# Fitting a nanobody to a DUF370 protein

This site on a bacterial DUF370 domain-containing protein posed a problem of mixed chemistry. Phenylalanines and leucines from its helices and strands lay among charged and polar groups, so a binder had to cover greasy surface while accommodating neighbours that normally face water.

The target sequence: MYLHLGQGVVVPYRDVLALFDLDNTSASHLTRRFLERAEQAGQVVNVAEDLPKSFVLCRPAGGEATVYLSQLSTATLLRRAESNSFE

The starting nanobody: QVKLQQSGGGLVQPGGSLRLSCAASESIGSIEIMGWYRQAPGNQRELVATIMSGGNTNYADSVKGRFTISRDNAKNTVYLQMNNLEPGDTAVYYCNLFYLDDDGKMHVYWGQGTQVTVSS

Modelled complex:
Amino acid sequence: MYLHLGQGVVVPYRDVLALFDLDNTSASHLTRRFLERAEQAGQVVNVAEDLPKSFVLCRPAGGEATVYLSQLSTATLLRRAESNSFE
Amino acid sequence: QVKLQQSGGGLVQPGGSLRLSCAASESIGSIEIMGWYRQAPGNQRELVATIMSGGNTNYADSVKGRFTISRDNAKNTVYLQMNNLEPGDTAVYYCNLFYLDDDGKMHVYWGQGTQVTVSS
Repeated sequence: MYLHLGQGVVVPYRDVLALFDLDNTSASHLTRRFLERAEQAGQVVNVAEDLPKSFVLCRPAGGEATVYLSQLSTATLLRRAESNSFE
Repeated sequence: QVKLQQSGGGLVQPGGSLRLSCAASESIGSIEIMGWYRQAPGNQRELVATIMSGGNTNYADSVKGRFTISRDNAKNTVYLQMNNLEPGDTAVYYCNLFYLDDDGKMHVYWGQGTQVTVSS
């Protein structure tokens, strides 16, 4: 099963550690600081040029973590993953 | 160095409640994200709930309204309160924590897993 982040970017759902909506403002300064530090470390991938609605933290087995900035909400990301789940 | 100790699983009847705990062995300064995941036999691992250091949460749709994630930063502990449990909640539950160190490296630690079984 894959999480489709937009612009043809996909990640295996098994590699996803977390996803959060960016329009949740109650903890926004800590979230912004985390994202700024990750960007300074070269760990951020912007999926599209548009303002992002969510971020997705991925870490493949034996690999390094990556933060993806997606223009899709977490609800949309998860709904697409469910529709692509087949036995 | 850092070890996660899970507790609180078990066997419960439908409609029942359990509280899962996951404690880190020592304080890690900037624990950014903590979470709960589950894996049932024959299925891939599912994200259940995650919480950021500032309190933002995310839940899988299947558990919204029934499960609550919380954290106690003084105890370096994350909790999952599971209410109104259903047979579909049967799985091994894993916690994790994630932080970004001063060199920009990301560290992830996983708990050992705890079985939750919901059956009549």

Every structure and binding outcome here came from computation, and none was measured. Numbering ran sequentially along each chain, without an antibody scheme. In each trial, a script made one or two replacements in the best design so far, called the current lead.

## Trial 1: p.Gly54Phe and p.Leu100Gly

The binder's Gly54, in CDR2, only grazed target Leu30. Its Leu100, in CDR3, rested against the target's helical Phe34, Arg37 and Ala38, with a backbone hydrogen bond to Arg37. The predicted affinity conferred by the pair trailed that of the starting design by far. No reliable pose emerged, and added bulk, lost packing or both could have been responsible.

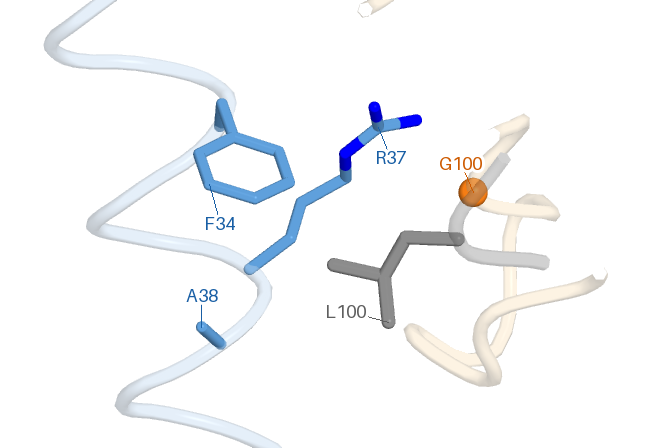
The p.Leu100Gly site by target Phe34, Arg37 and Ala38, with old side chains gray, new ones orange and target residues blue in all close-ups. The close-ups each come from a single predicted structure, whose polar contacts are dashed; some don't hold up in repeat predictions, and the text doesn't count them.

## Trial 2: p.Met52Trp

Met52, in CDR2, lay among target Phe20, Thr31, Phe34 and Phe55. In the tryptophan variant, the modelled interaction was greatly weakened. The binder could not be placed with confidence, perhaps because a rigid indole did not fit where a flexible chain had.

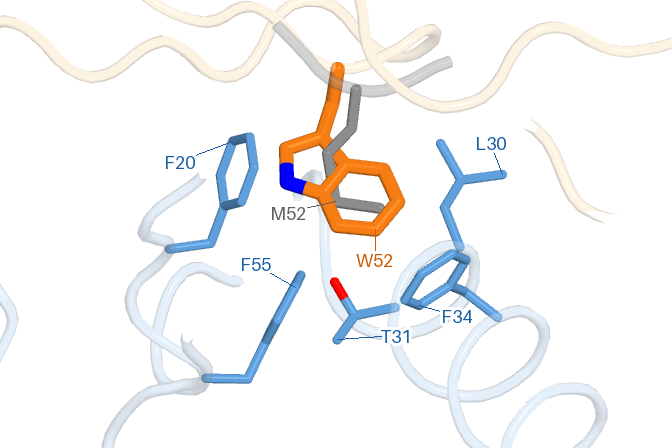
The p.Met52Trp site with target Phe20, Thr31, Phe34 and Phe55.

## Trial 3: p.Leu100Ile

Leu100, against target Phe34, Arg37 and Ala38, became its isomer. Tighter binding was computed, and this variant became the current lead.

Isoleucine kept the same contacts, but CDR1 changed partners. Binder Ile31 gained target Arg33 and Phe34, binder Ile33 traded Ala18 for Phe55, and binder Glu32 lost Phe34 and its salt bridge to Arg37. Branching nearer the backbone may have let the neighbouring loop settle differently.

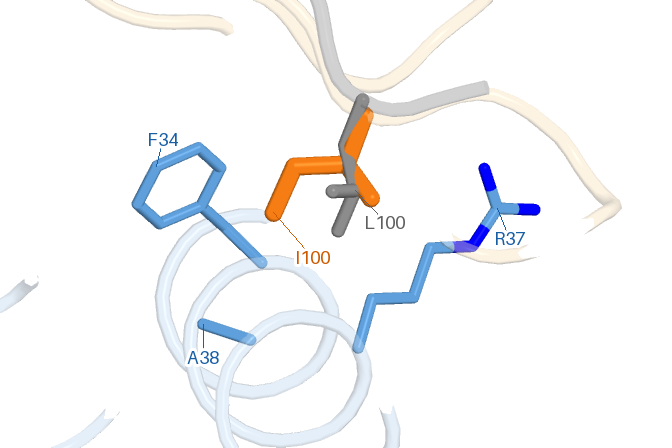
The p.Leu100Ile replacement beside target Phe34, Arg37 and Ala38.

## Trial 4: p.Asn58Asp

Asn58, in CDR2, touched target Leu19 and hydrogen-bonded to Thr74. Upon replacement, the complex was predicted to form far less readily. Aspartate kept both partners and added target Phe20, but sat near the target's Asp21, making charge repulsion the likely cost. Elsewhere, packing against target Phe55 and a hydrogen bond to Tyr13 disappeared.

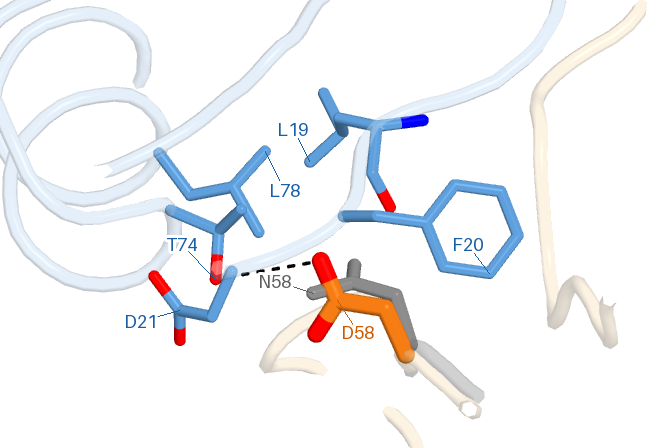
The p.Asn58Asp replacement near target Leu19, Asp21 and Thr74.

## Trial 5: p.Phe98Leu and p.Asp102Gly

In CDR3, Phe98 contacted target Phe34, Leu57 and Ala65, while Asp102 formed a salt bridge with target Arg37. The expected effect on affinity was detrimental. Leucine reached only Leu57, glycine made no lasting contact, and CDR1 reverted to its starting contacts. Losing either the ring or the charge could have mattered.

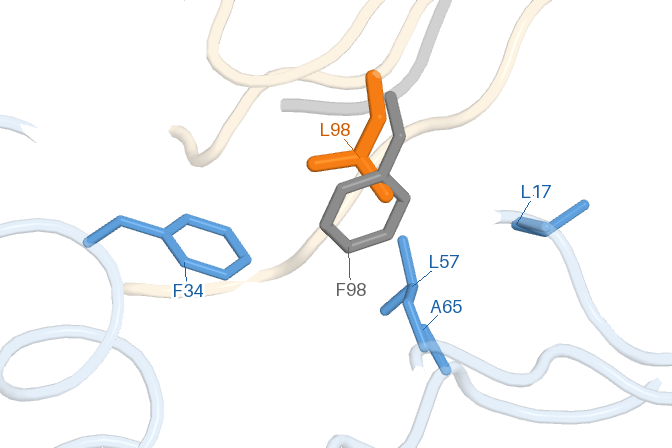
The p.Phe98Leu replacement with target Phe34, Leu57 and Ala65.

## Trial 6: p.Thr50Ile

Thr50, in CDR2, lay against Ala18 and Phe20 on a target strand. The predicted affinity conferred by isoleucine roughly equalled that of the current lead, so threonine stayed. Isoleucine added target Leu19 to those contacts. The hydroxyl seemed dispensable, yet extra nonpolar contact brought no evident reward.

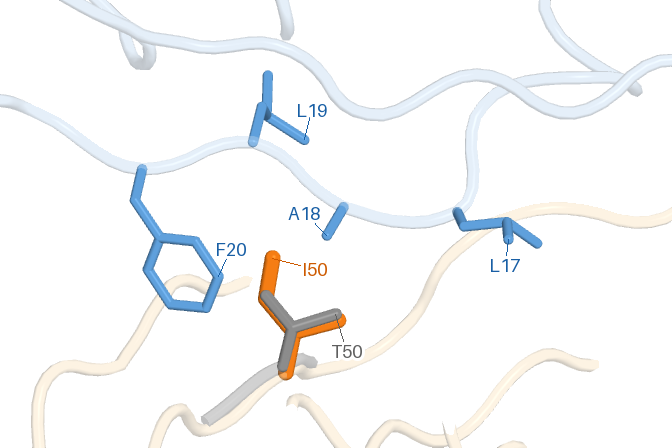
The p.Thr50Ile replacement along target Ala18, Leu19 and Phe20.

## Trial 7: p.Met106Gln and p.Val108Leu

In CDR3, Met106 touched target Ala38, Gln43 and Ala65, and Val108 touched target Leu17 and Arg59. In the double variant, the modelled interaction was strengthened, and both replacements were carried forward.

Gln106 lay against target Gln43, Glu64 and Ala65, hydrogen-bonding to Gln43 and the Ala65 backbone, while Leu108 kept valine's partners. Binder Gly104 gained a backbone hydrogen bond to Gln43, although binder Leu47 lost its own to Tyr13. An amide, able to donate and accept hydrogen bonds, plausibly suited these target loops, but the trial could not apportion credit.

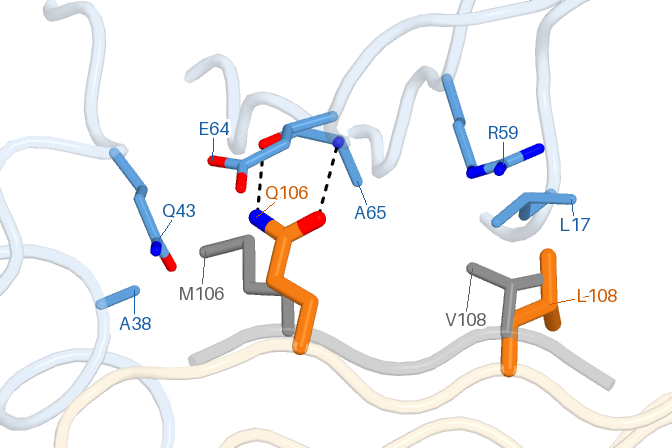
The p.Met106Gln and p.Val108Leu replacements with target Leu17, Gln43, Arg59 and Ala65.

## Trial 8: p.Thr50Lys

Thr50, against target Ala18 and Phe20, became lysine. Much weaker binding was computed, with no dependable pose. Since isoleucine had been tolerated, the likely trouble was forcing a long, charged side chain against a nonpolar stretch of strand.

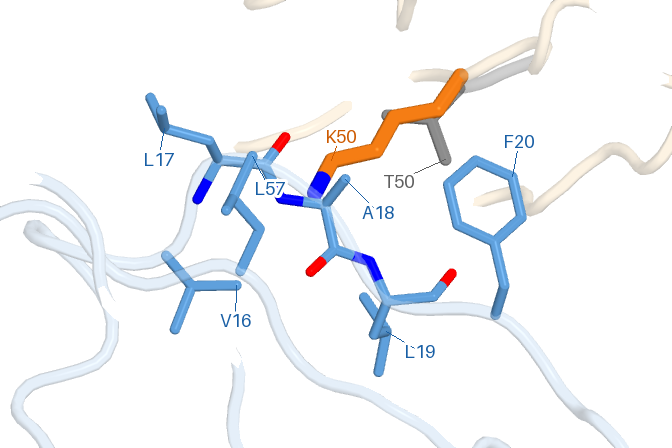
The p.Thr50Lys variant laid onto the earlier design's pose, near target Ala18 and Phe20.

## Trial 9: p.Phe98Met

The ring of Phe98 spanned target Phe34, Leu57 and Ala65. Upon replacement with methionine, the complex was predicted to form less readily. Methionine held the first two but missed Ala65, and binder Ile33 lost target Phe55. A flexible chain probably filled this space less well than a flat ring.

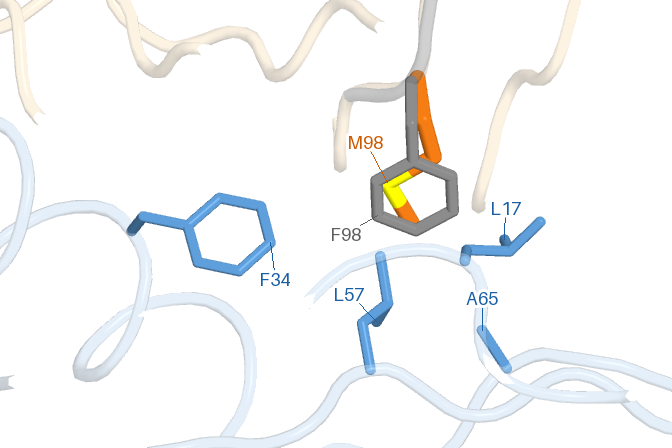
The p.Phe98Met replacement among target Phe34, Leu57 and Ala65.

## Trial 10: p.Asp101Glu

Asp101, in CDR3, only brushed target Arg37. Essentially no effect on affinity was expected, and aspartate was retained. Glutamate made the same glancing contact, suggesting that extra reach mattered little at this edge of the interface.

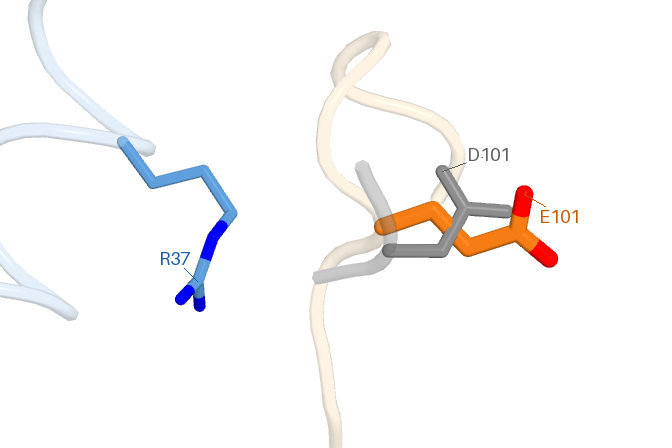
The p.Asp101Glu replacement beside target Arg37.

## Trial 11: p.Ile100Asp and p.Asp101Asn

Ile100 covered target Phe34, Arg37 and Ala38 and hydrogen-bonded through its backbone to Arg37, which binder Asp101 scarcely reached. The predicted affinity conferred by the pair trailed that of the current lead.

Both new residues made backbone hydrogen bonds to Arg37, and Asp100 added a salt bridge. However, isoleucine's packing vanished, as did some contacts with target Gln43 and Phe55. The polar gains apparently failed to repay those losses, though neither replacement was tested alone.

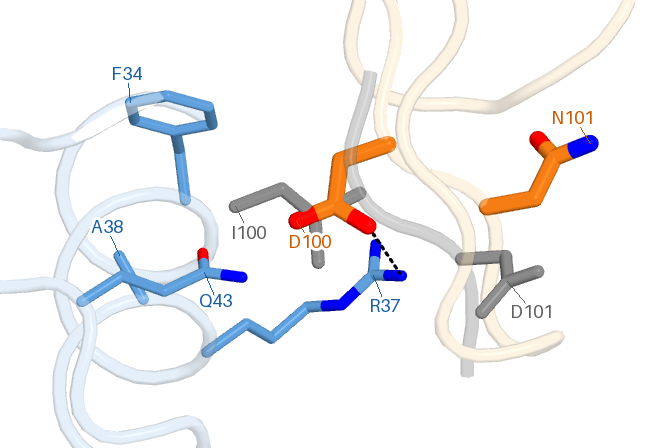
The p.Ile100Asp and p.Asp101Asn replacements near target Phe34, Arg37, Ala38 and Gln43.

## Trial 12: p.Met52Leu

Met52 nestled among target Phe20, Thr31, Phe34 and Phe55. In the leucine variant, the modelled interaction was weakened. Leucine lost Phe34 while keeping the others. Together with the tryptophan result, this suggested a pocket suited to a long, slender side chain.

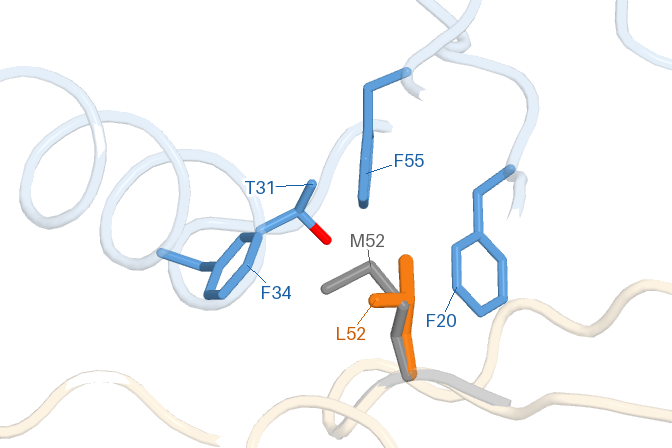
The p.Met52Leu replacement among target Phe20, Thr31, Phe34 and Phe55.

## Trial 13: p.Ile31Val

In the current lead, Ile31 of CDR1 no longer held a consistent contact with the target. Tighter binding was computed for valine, which was carried forward. It settled against Leu30, Arg33 and Phe34 on the target helix, where the shorter side chain may have fitted more easily.

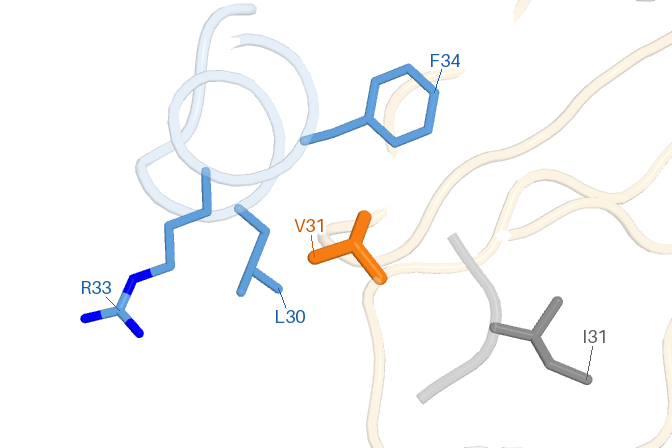
The p.Ile31Val replacement by target Leu30, Arg33 and Phe34, with the old binder laid onto the new pose.

## Trial 14: p.Gln106Leu

Gln106 touched target Glu64 and hydrogen-bonded to Gln43 and the Ala65 backbone. Upon replacement, the complex was predicted to form far less readily. Leucine touched only Ala65, and binder Phe98 exchanged target Phe34 and Ala65 for Leu17. Losing the amide's hydrogen bonds probably unsettled more of CDR3 than this one position.

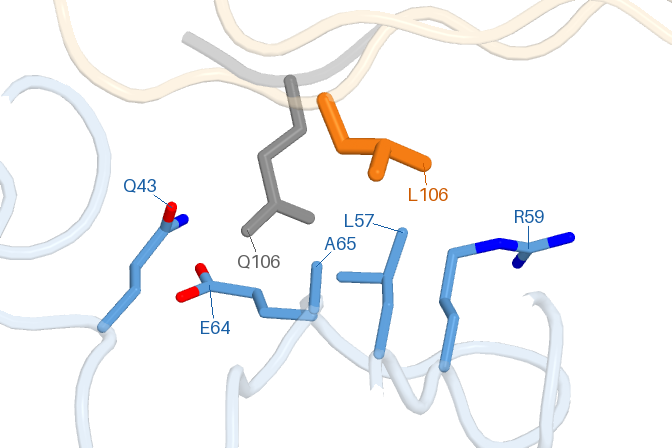
The p.Gln106Leu replacement near target Gln43, Glu64 and Ala65.

## Trial 15: p.Gln106Met and p.Leu108Val

Gln106 engaged target Gln43, Glu64 and Ala65, while Leu108 rested on target Leu17 and Arg59. The expected effect on affinity of restoring both starting residues was strongly detrimental.

Methionine touched target Ala38, Gln43 and Ala65 without hydrogen bonds, and valine lost Arg59. Binder Val31 also lost much of its packing, and Asp102 its salt bridge. This agreed with an important role for the amide, but left the share of position 108 unresolved.

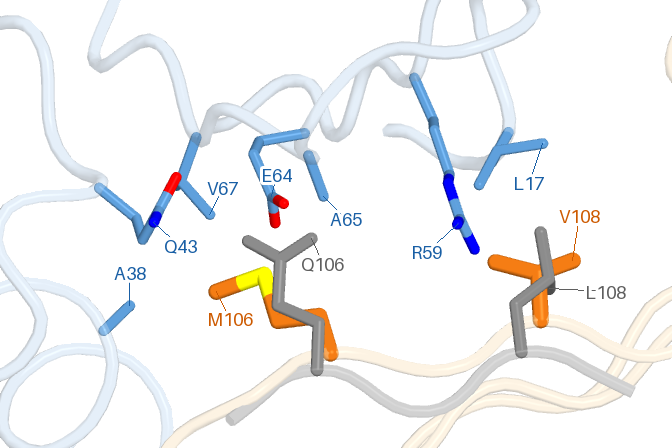
The p.Gln106Met and p.Leu108Val replacements with target Leu17, Gln43, Arg59 and Ala65.

## Trial 16: p.Tyr59Phe

Tyr59, in CDR2, made marginal contact with target Leu78. The predicted affinity conferred by phenylalanine about equalled that of the current lead, and tyrosine stayed. The contact remained marginal, so the hydroxyl probably contributed little.

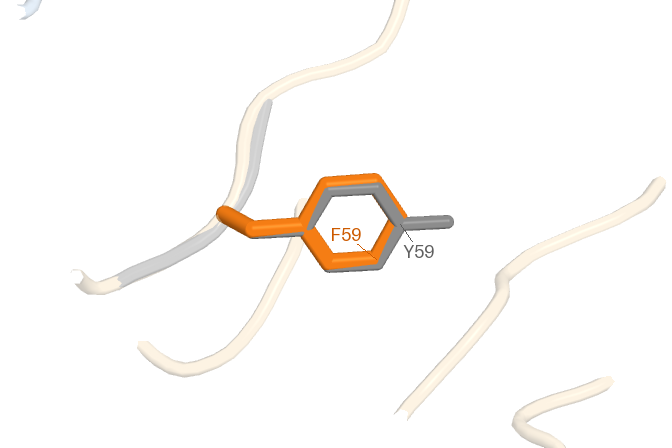
The p.Tyr59Phe replacement, with no target residue close enough to be drawn.

## Trial 17: p.Gly54Asn

Gly54 skimmed target Ser28 and Leu30. In the asparagine variant, the modelled interaction was weakened. New packing against Leu30 and a hydrogen bond to target Thr31 did not explain this. Possibly CDR2 preferred a backbone shape that glycine adopted more easily.

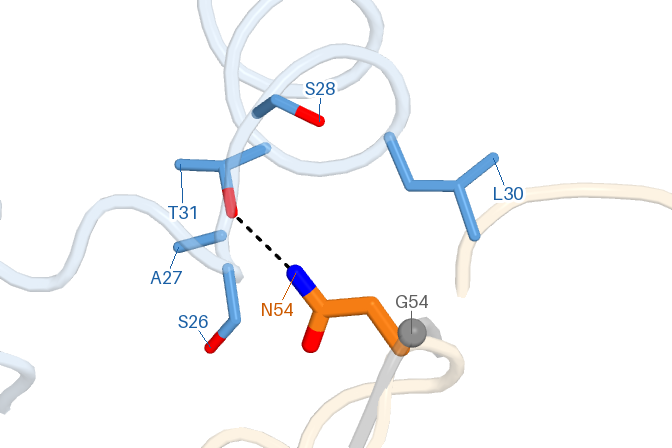
The p.Gly54Asn replacement near target Ser28, Leu30 and Thr31.

## Trial 18: p.Phe98Trp

Phe98, against target Phe34, Leu57 and Ala65, became a larger aromatic residue. Far weaker binding was computed. Tryptophan kept the same partners, so contacts alone gave no explanation. With methionine also disfavored, the space seemed matched to phenylalanine's size and shape.

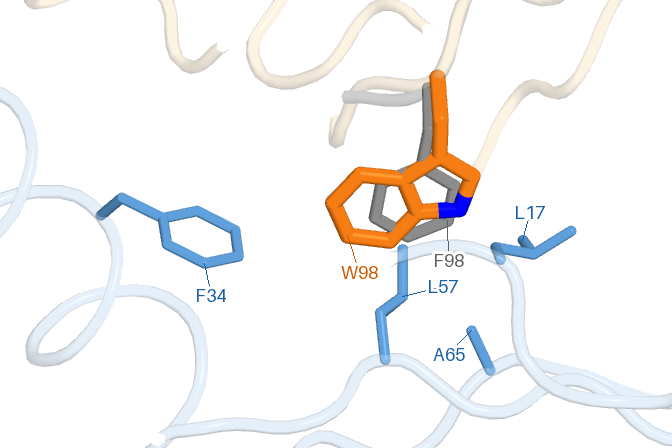
The p.Phe98Trp replacement among target Phe34, Leu57 and Ala65.

## Trial 19: p.Gly54Ala and p.Phe98Ser

Gly54 lay at the fringe of target Ser28 and Leu30, and Phe98 pressed against target Phe34, Leu57 and Ala65. Upon both replacements, the complex was predicted to form far less readily, and no trustworthy pose emerged. Losing the ring, restricting CDR2 or both could have been the cause.

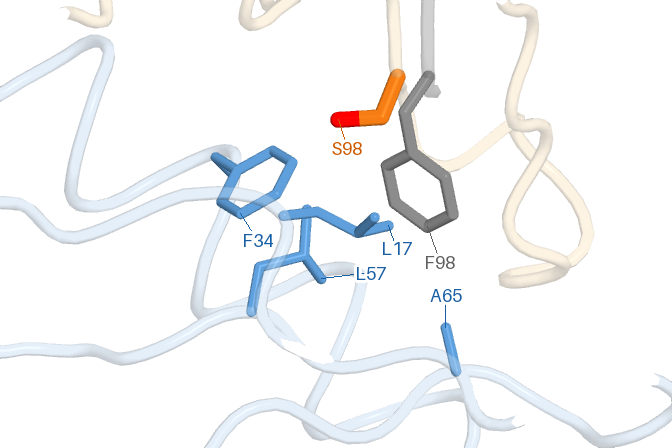
The p.Phe98Ser site with target Phe34, Leu57 and Ala65.

## The resulting design and the target's preferences

The best design came from trial 13 and carried p.Ile31Val, p.Leu100Ile, p.Met106Gln and p.Val108Leu. Its interface was modelled with confidence, and its predicted binding far surpassed that of the start.

Its sequence: QVKLQQSGGGLVQPGGSLRLSCAASESIGSVEIMGWYRQAPGNQRELVATIMSGGNTNYADSVKGRFTISRDNAKNTVYLQMNNLEPGDTAVYYCNLFYIDDDGKQHLYWGQGTQVTVSS

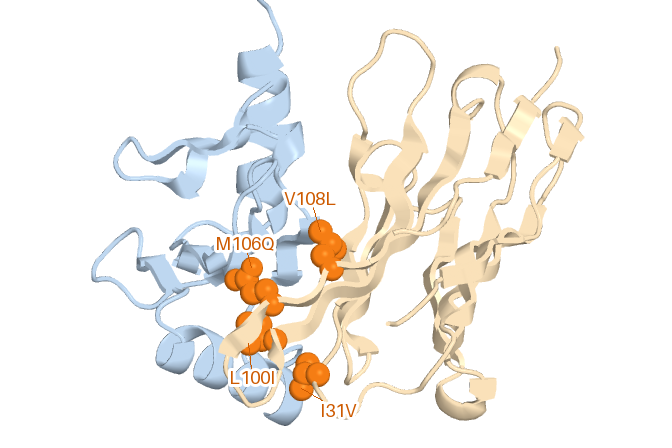
The whole final complex, with the target pale blue, the binder pale orange and side chains differing from the start as orange spheres.

The predictions favored a closely fitted nonpolar core around the target's Phe20, Phe34, Phe55 and Leu57. On the binder, that meant compact valine at 31, slender methionine at 52, phenylalanine at 98 and isoleucine at 100, alongside the unvaried Ile33. Beside this core they favored an amide at 106, hydrogen-bonded to target Gln43 and Ala65, accompanied by leucine at 108. Binder Asp102 paired with target Arg37, and framework Tyr37 and Arg45 hydrogen-bonded to the target backbone, though none of these was tested alone.

The predictions also favored glycine at 54 and neutral residues at 50 and 58, while conservative replacements at 59 and 101 made little difference. They argued against tryptophan in the core, against leucine at 52 or methionine at 98, against a negative charge near target Asp21, and against a greasy side chain where the target's loops offered hydrogen bonds.